# Shaping a minibinder for GDP-mannose pyrophosphatase

A phenylalanine on a loop of the target, GDP-mannose pyrophosphatase, meets both helices of a 66-residue minibinder. Around it lies a site of strands and loops bearing aromatic, aliphatic and charged side chains. All structures and outcomes here are computed, not measured.

Target sequence: MKNNKWKTISEEPAGDFRIFTMRELVAKSPRTGKSHKFVLLDGSDWINVIAITVDKKIVMVKQYRFGTSNFELEIPGGIIENNEEPIEAGIRELREETGYIGSDPKYLGYVDPNPAFQTNKCHTVLIQNCEKLDEQDLDPGEDIEVEVASEKSIQKYIDEGTIRHSLVLSAFRLYEIEKTS

Starting binder: SIEEDAERILASLYEMVDDALRELRDNDDGDDDEADFLRSQLQNLFALIAIVEALADEGFDYDNFY

Here is the predicted structure of the unmutated complex.
């Protein structure tokens, strides 16, 4: 399919909201020639971690999410810090959120959280041979419960809709691709 | 400030909403592609408004956004 890109006419900073900065953009449609205004969110990239324990289970996290008013079953993750590579961020977030430390890290790829107006990416990293060797080091306001689950249990959770977080599902998809490559 | 930035961008976002709604009403030919674009634009605008309002709330939990 041939896609003609919109032509950017102008862009302006539109606010700093800490985790995102916003830009106003004027762009011209290649189909109609009309100009339209848009708002984009610029932010740091995000990280997800597939952590495999020495006994071949996956480290999961559970926390309350206000968007769904529910305790969501997820994987370790967070915001990648300035000058931090995705693998470094994955190792850090795994340790901070769960106390697990592993080895042989591998970058699995990225997805777009919302390409409609967010410019950041969500990366997935695989970490193997994980053991709980440290204590959780949670930020204020974090309340994270750690559990490990077999891959069979995770597949069941996905099939039944127990795991619905789109970025968690995308991380497991990247993991399945890695396993069969 | 976050409050000043929020007031400014919300005003702009609501203006964009008004423009898109007006263009939908003025779609006399029933151009389905233009209507679909405008409806998608409205969905994005409302999502952005909700995000700005959340980020500007003094109780917003920046540590657990993702």

Each design makes one substitution in the baseline, the best binder so far.

## 1. Leu55Phe

Binder Leu55, in helix 2, rests against target Phe17 and Ile19. Could Leu55Phe weaken the interaction?

Prediction: Yes, it likely does, so leucine stays. The ring keeps target Phe17 but trades Ile19 for Phe20, suggesting that it fits this hydrophobic patch less well.

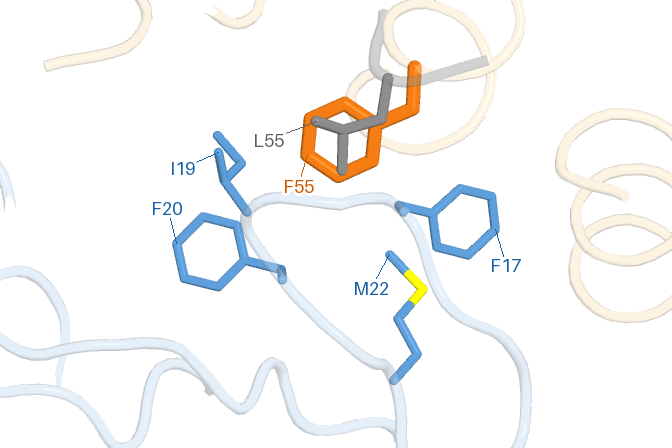
Leu55Phe, with the old side chain gray, the new one orange, and target Phe17, Ile19, Phe20 and Met22 blue. Throughout, dashed lines are the polar contacts of just the one model drawn; the text counts only contacts that most of the models share.

## 2. Asp33Ala

Binder Asp33, in helix 2, has no lasting contact with the target. Is complex formation favoured or disfavoured by Asp33Ala?

Prediction: Favoured, and Asp33Ala joins the baseline. Alanine only grazes target Arg31, so contacts explain little. It may stabilise the helix or ease repulsion within an acidic stretch of the binder.

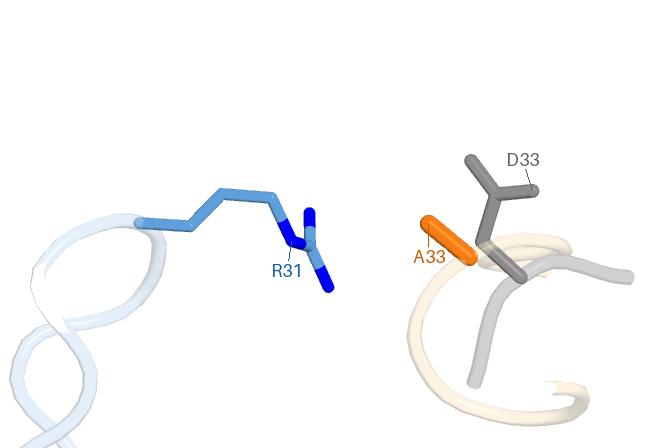
Asp33Ala beside target Arg31.

## 3. Tyr62Glu

Tyr62, in the binder's tail loop, lies against target Arg18 and Ile19. What would you expect from Tyr62Glu?

Prediction: Expect roughly unchanged binding, so tyrosine stays. Glutamate keeps both neighbours and forms a salt bridge with Arg18, while binder Phe60 and Asn64 pick up target Ile19 and Phe66, respectively. These gains may merely offset losing the ring.

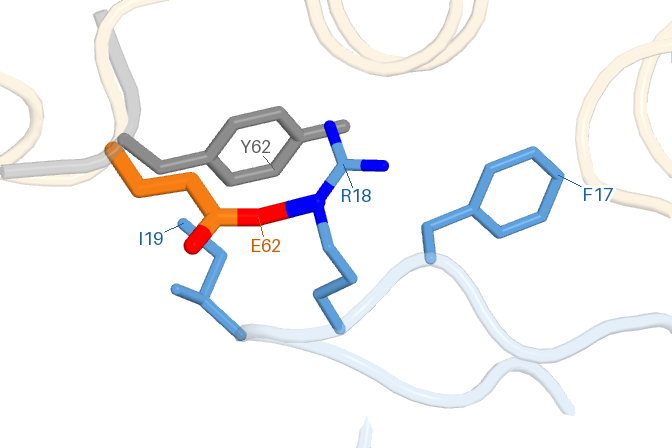
Tyr62Glu with target Phe17, Arg18 and Ile19.

## 4. Glu34Asp

Binder Glu34, in helix 2, forms a salt bridge with target Arg31. If we introduce Glu34Asp, does binding go down?

Prediction: Yes, modelled binding drops, and glutamate stays. Aspartate keeps the bridge, but binder Asp31 loses its own to the same arginine. The shorter side chain may hold Arg31 where it cannot serve both partners.

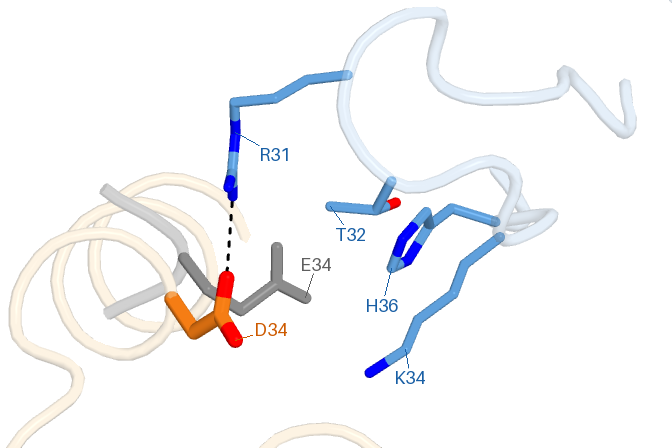
Glu34Asp with target Arg31, Thr32, Lys34 and His36.

## 5. Gln41His

Binder Gln41, in helix 2, hydrogen-bonds to the backbone of target Lys37. Could Gln41His weaken the interaction?

Prediction: Unlikely; it should strengthen it, and Gln41His enters the baseline. Histidine preserves the hydrogen bond and also leans on target Phe38. Its ring probably helps by combining a polar group for the strand's backbone with a flat surface for the aromatic neighbour.

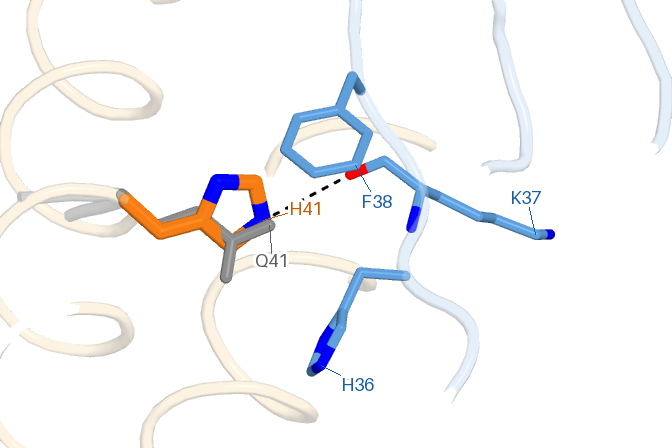
Gln41His with target His36, Lys37 and Phe38.

## 6. Ala6Leu

Binder Ala6, in helix 1, sits against target Phe17. Does Ala6Leu favour or disfavour complex formation?

Prediction: It strongly disfavours it, so alanine stays. Leucine still touches Phe17, but binder Ile9 loses that contact, binder Ile2 leaves target Arg18, and binder Asp5 loses its hydrogen bond to the target's Asp16 backbone. The added bulk seems to wedge helix 1 away.

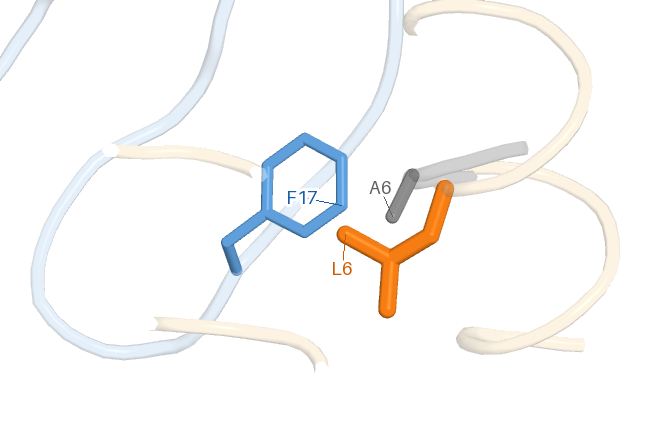
Ala6Leu beside target Phe17.

## 7. Glu34Gln

Binder Glu34 pairs its charge with target Arg31. What would you expect from the neutral amide of Glu34Gln?

Prediction: Expect similar binding, leaving the baseline as it is. Glutamine gives up the bridge and only brushes target Arg31, Thr32, Lys34 and His36. Binder Glu23 may compensate through a new salt bridge to target Lys34 and a hydrogen bond to His36. Taken with Glu34Asp, this suggests that length matters more than charge here.

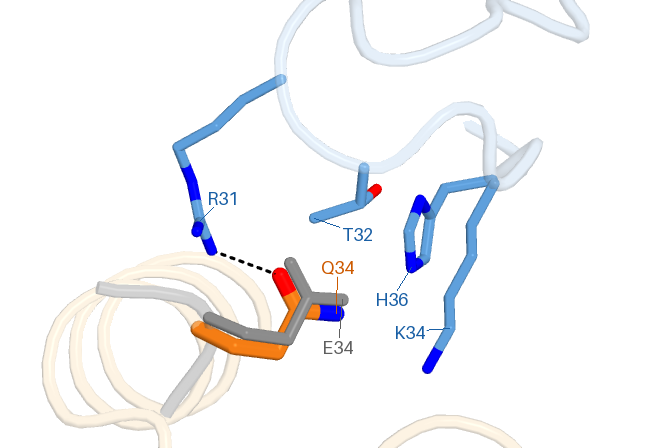
Glu34Gln with target Arg31, Thr32, Lys34 and His36.

## 8. Phe37His

Binder Phe37, in helix 2, nestles among target Trp6, His36 and Phe38. If we make Phe37His, does binding go down?

Prediction: Yes, computed binding falls sharply, and phenylalanine stays. Histidine holds no stable contact, probably being too small and polar for this aromatic cluster. The losses spread: binder Met16 leaves target Glu24, binder Asp31 parts from target Arg31, and binder His41 loses its hydrogen bond to target Lys37.

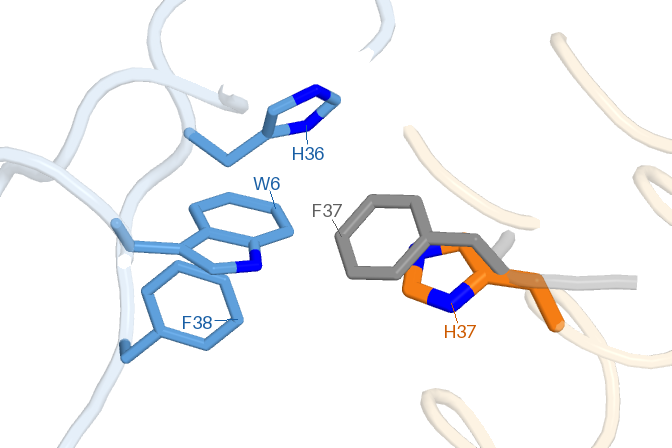
Phe37His with target Trp6, His36 and Phe38.

## 9. Phe65Tyr

Phe65, in the binder's tail, contacts target Ile19, Phe20 and Trp46. Could Phe65Tyr weaken the interaction?

Prediction: Unlikely; it should stay similar, and the baseline stands. Tyrosine meets the same residues, so the ring appears to do the work while the hydroxyl is simply tolerated.

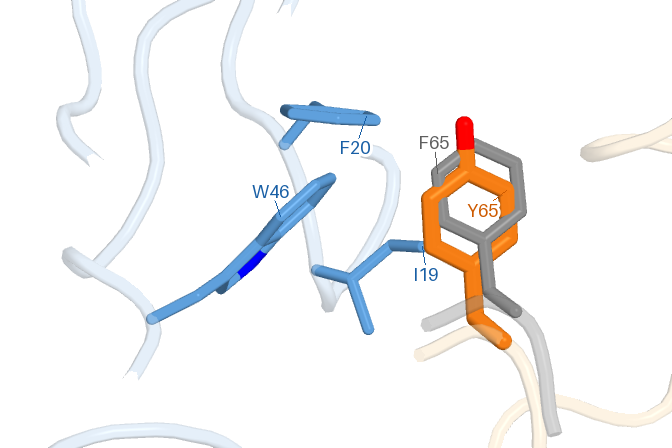
Phe65Tyr with target Ile19, Phe20 and Trp46.

## 10. Ala47Ser

Binder Ala47, in helix 2, touches target Phe117. Is complex formation favoured or disfavoured by Ala47Ser?

Prediction: Neither, so alanine stays. Serine maintains the contact, presumably because it is small enough to occupy much the same space.

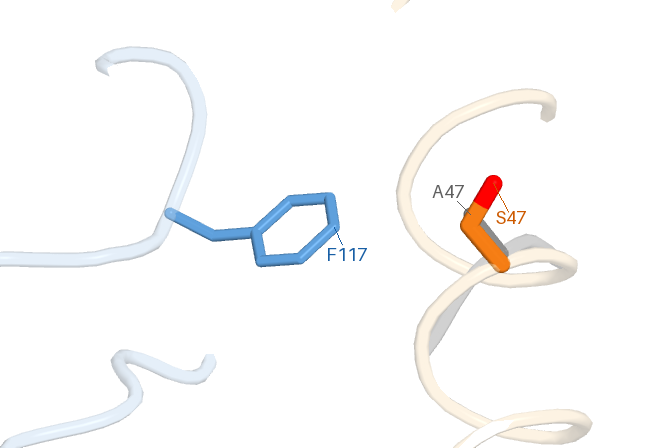
Ala47Ser beside target Phe117.

## 11. Val52Phe

Binder Val52, in helix 2, fits against target Phe17 and Met22. What would you expect from Val52Phe?

Prediction: Expect much weaker binding, so valine stays. The ring additionally reaches target Phe20 and Leu41, and nearby binder residues gain hydrophobic contacts. However, binder Asp5 loses target Gly15 and Asp16, and binder Ala6 loses target Phe17. As with Ala6Leu, bulk probably disturbs the seating of helix 1.

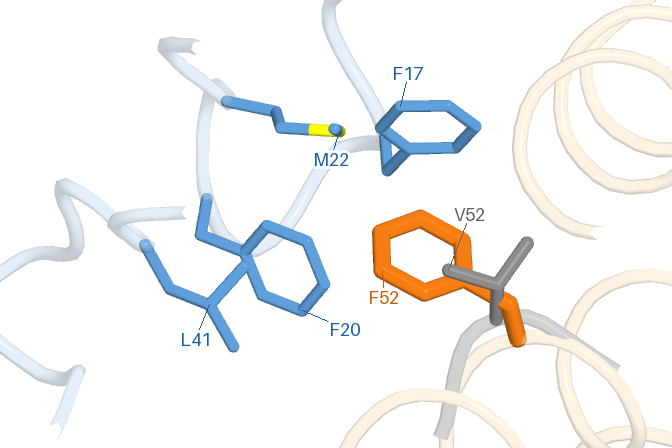
Val52Phe with target Phe17, Phe20, Met22 and Leu41.

## 12. Leu38Tyr

Binder Leu38, in helix 2, only skims target His36. If we introduce Leu38Tyr, does binding go down?

Prediction: Yes, it is expected to drop, and leucine stays. Tyrosine settles against His36, binder Ile9 reaches target Ala14, and binder Glu34 bridges to target Lys34. Binder Met16 loses target Glu24, but the contacts do not clearly explain the decline.

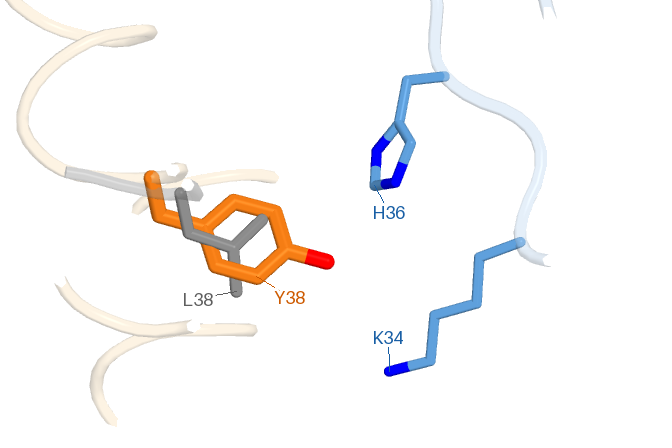
Leu38Tyr with target Lys34 and His36.

## 13. Asn44Asp

Binder Asn44, in helix 2, lies against target Phe117. Could Asn44Asp weaken the interaction?

Prediction: Unlikely; little should change, and asparagine stays. Aspartate keeps the contact, and binder Phe60 gains one with target Ile19. The two side chains have similar shapes, which may count for more than charge here.

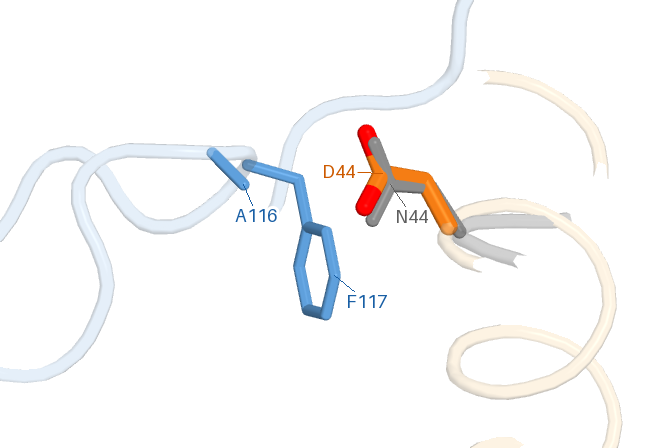
Asn44Asp with target Ala116 and Phe117.

## 14. Glu23Asp

Binder Glu23, in helix 1, makes glancing contact with target Lys34 and His36. Does Glu23Asp favour or disfavour complex formation?

Prediction: Neither; formation is essentially unaffected, and the baseline stands. Aspartate forms a salt bridge with target Lys34, but competition from water may leave such a pair with little net benefit.

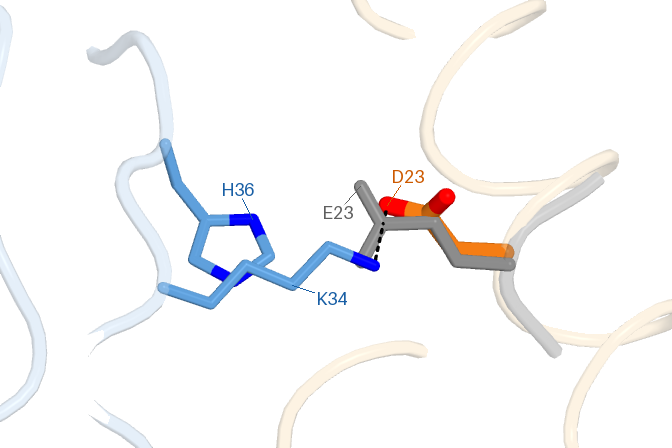
Glu23Asp with target Lys34 and His36.

## 15. Leu55Lys

Binder Leu55 presents a branched hydrocarbon to target Phe17 and Ile19. If we make Leu55Lys, does binding go down?

Prediction: Yes, modelled binding drops steeply, so leucine stays. Lysine abandons both partners for target Phe20. Binder Leu48 also loses target Leu41, although binder Ile51 and Phe60 gain contacts. Both replacements of Leu55 give up its contact with Ile19, and lysine probably adds the cost of placing a charge in hydrophobic surroundings.

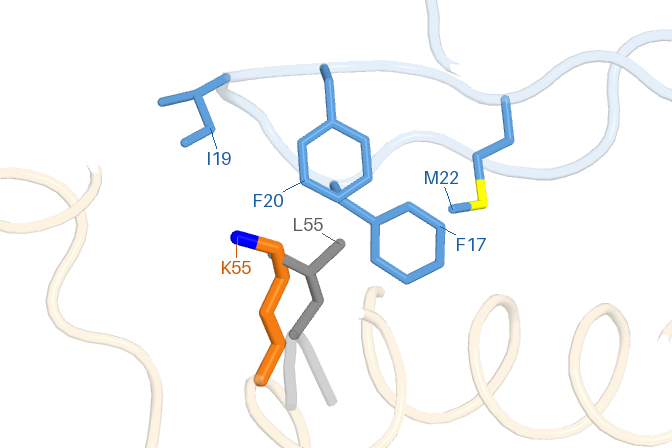
Leu55Lys with target Phe17, Ile19, Phe20 and Met22.

## The resulting binder

The best design carries Asp33Ala and Gln41His. It is predicted to bind better than the starting binder, and its interface is modelled with confidence.

Final binder: SIEEDAERILASLYEMVDDALRELRDNDDGDDAEADFLRSHLQNLFALIAIVEALADEGFDYDNFY

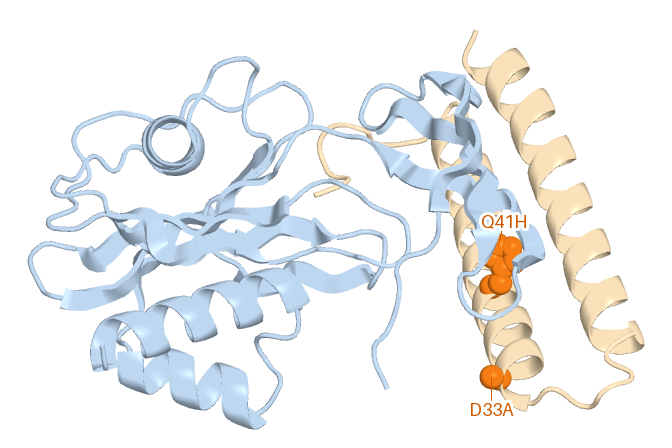
The final complex, with the target pale blue, the binder pale orange, and the Asp33Ala and Gln41His side chains as orange spheres.

## What this target wants from a binder

Around target Phe17 and Ile19, the predictions favour closely sized hydrophobic side chains: binder Ala6, Val52 and Leu55. Avoid extra bulk at these positions, even when it adds contacts, and avoid lysine at 55.

Near target Trp6, His36 and Phe38, they favour a nonpolar aromatic ring at binder position 37, and a histidine at 41 that offers both packing and a hydrogen bond to the target backbone. On the same binder helix, they prefer alanine to aspartate at 33, glutamate or glutamine to aspartate at 34, and leucine to tyrosine at 38.

Binder Leu48 and Ile51 cover target Leu41 and Phe117, while binder Tyr66 reaches target Trp46 and Asn48, though no substitution tests these positions. Binder positions 23, 44, 47, 62 and 65 tolerate the changes tried, and new salt bridges from 23 or 62 bring no clear predicted gain. Overall, the predictions favour preserving the close hydrophobic fit and adding contact only where existing interactions survive.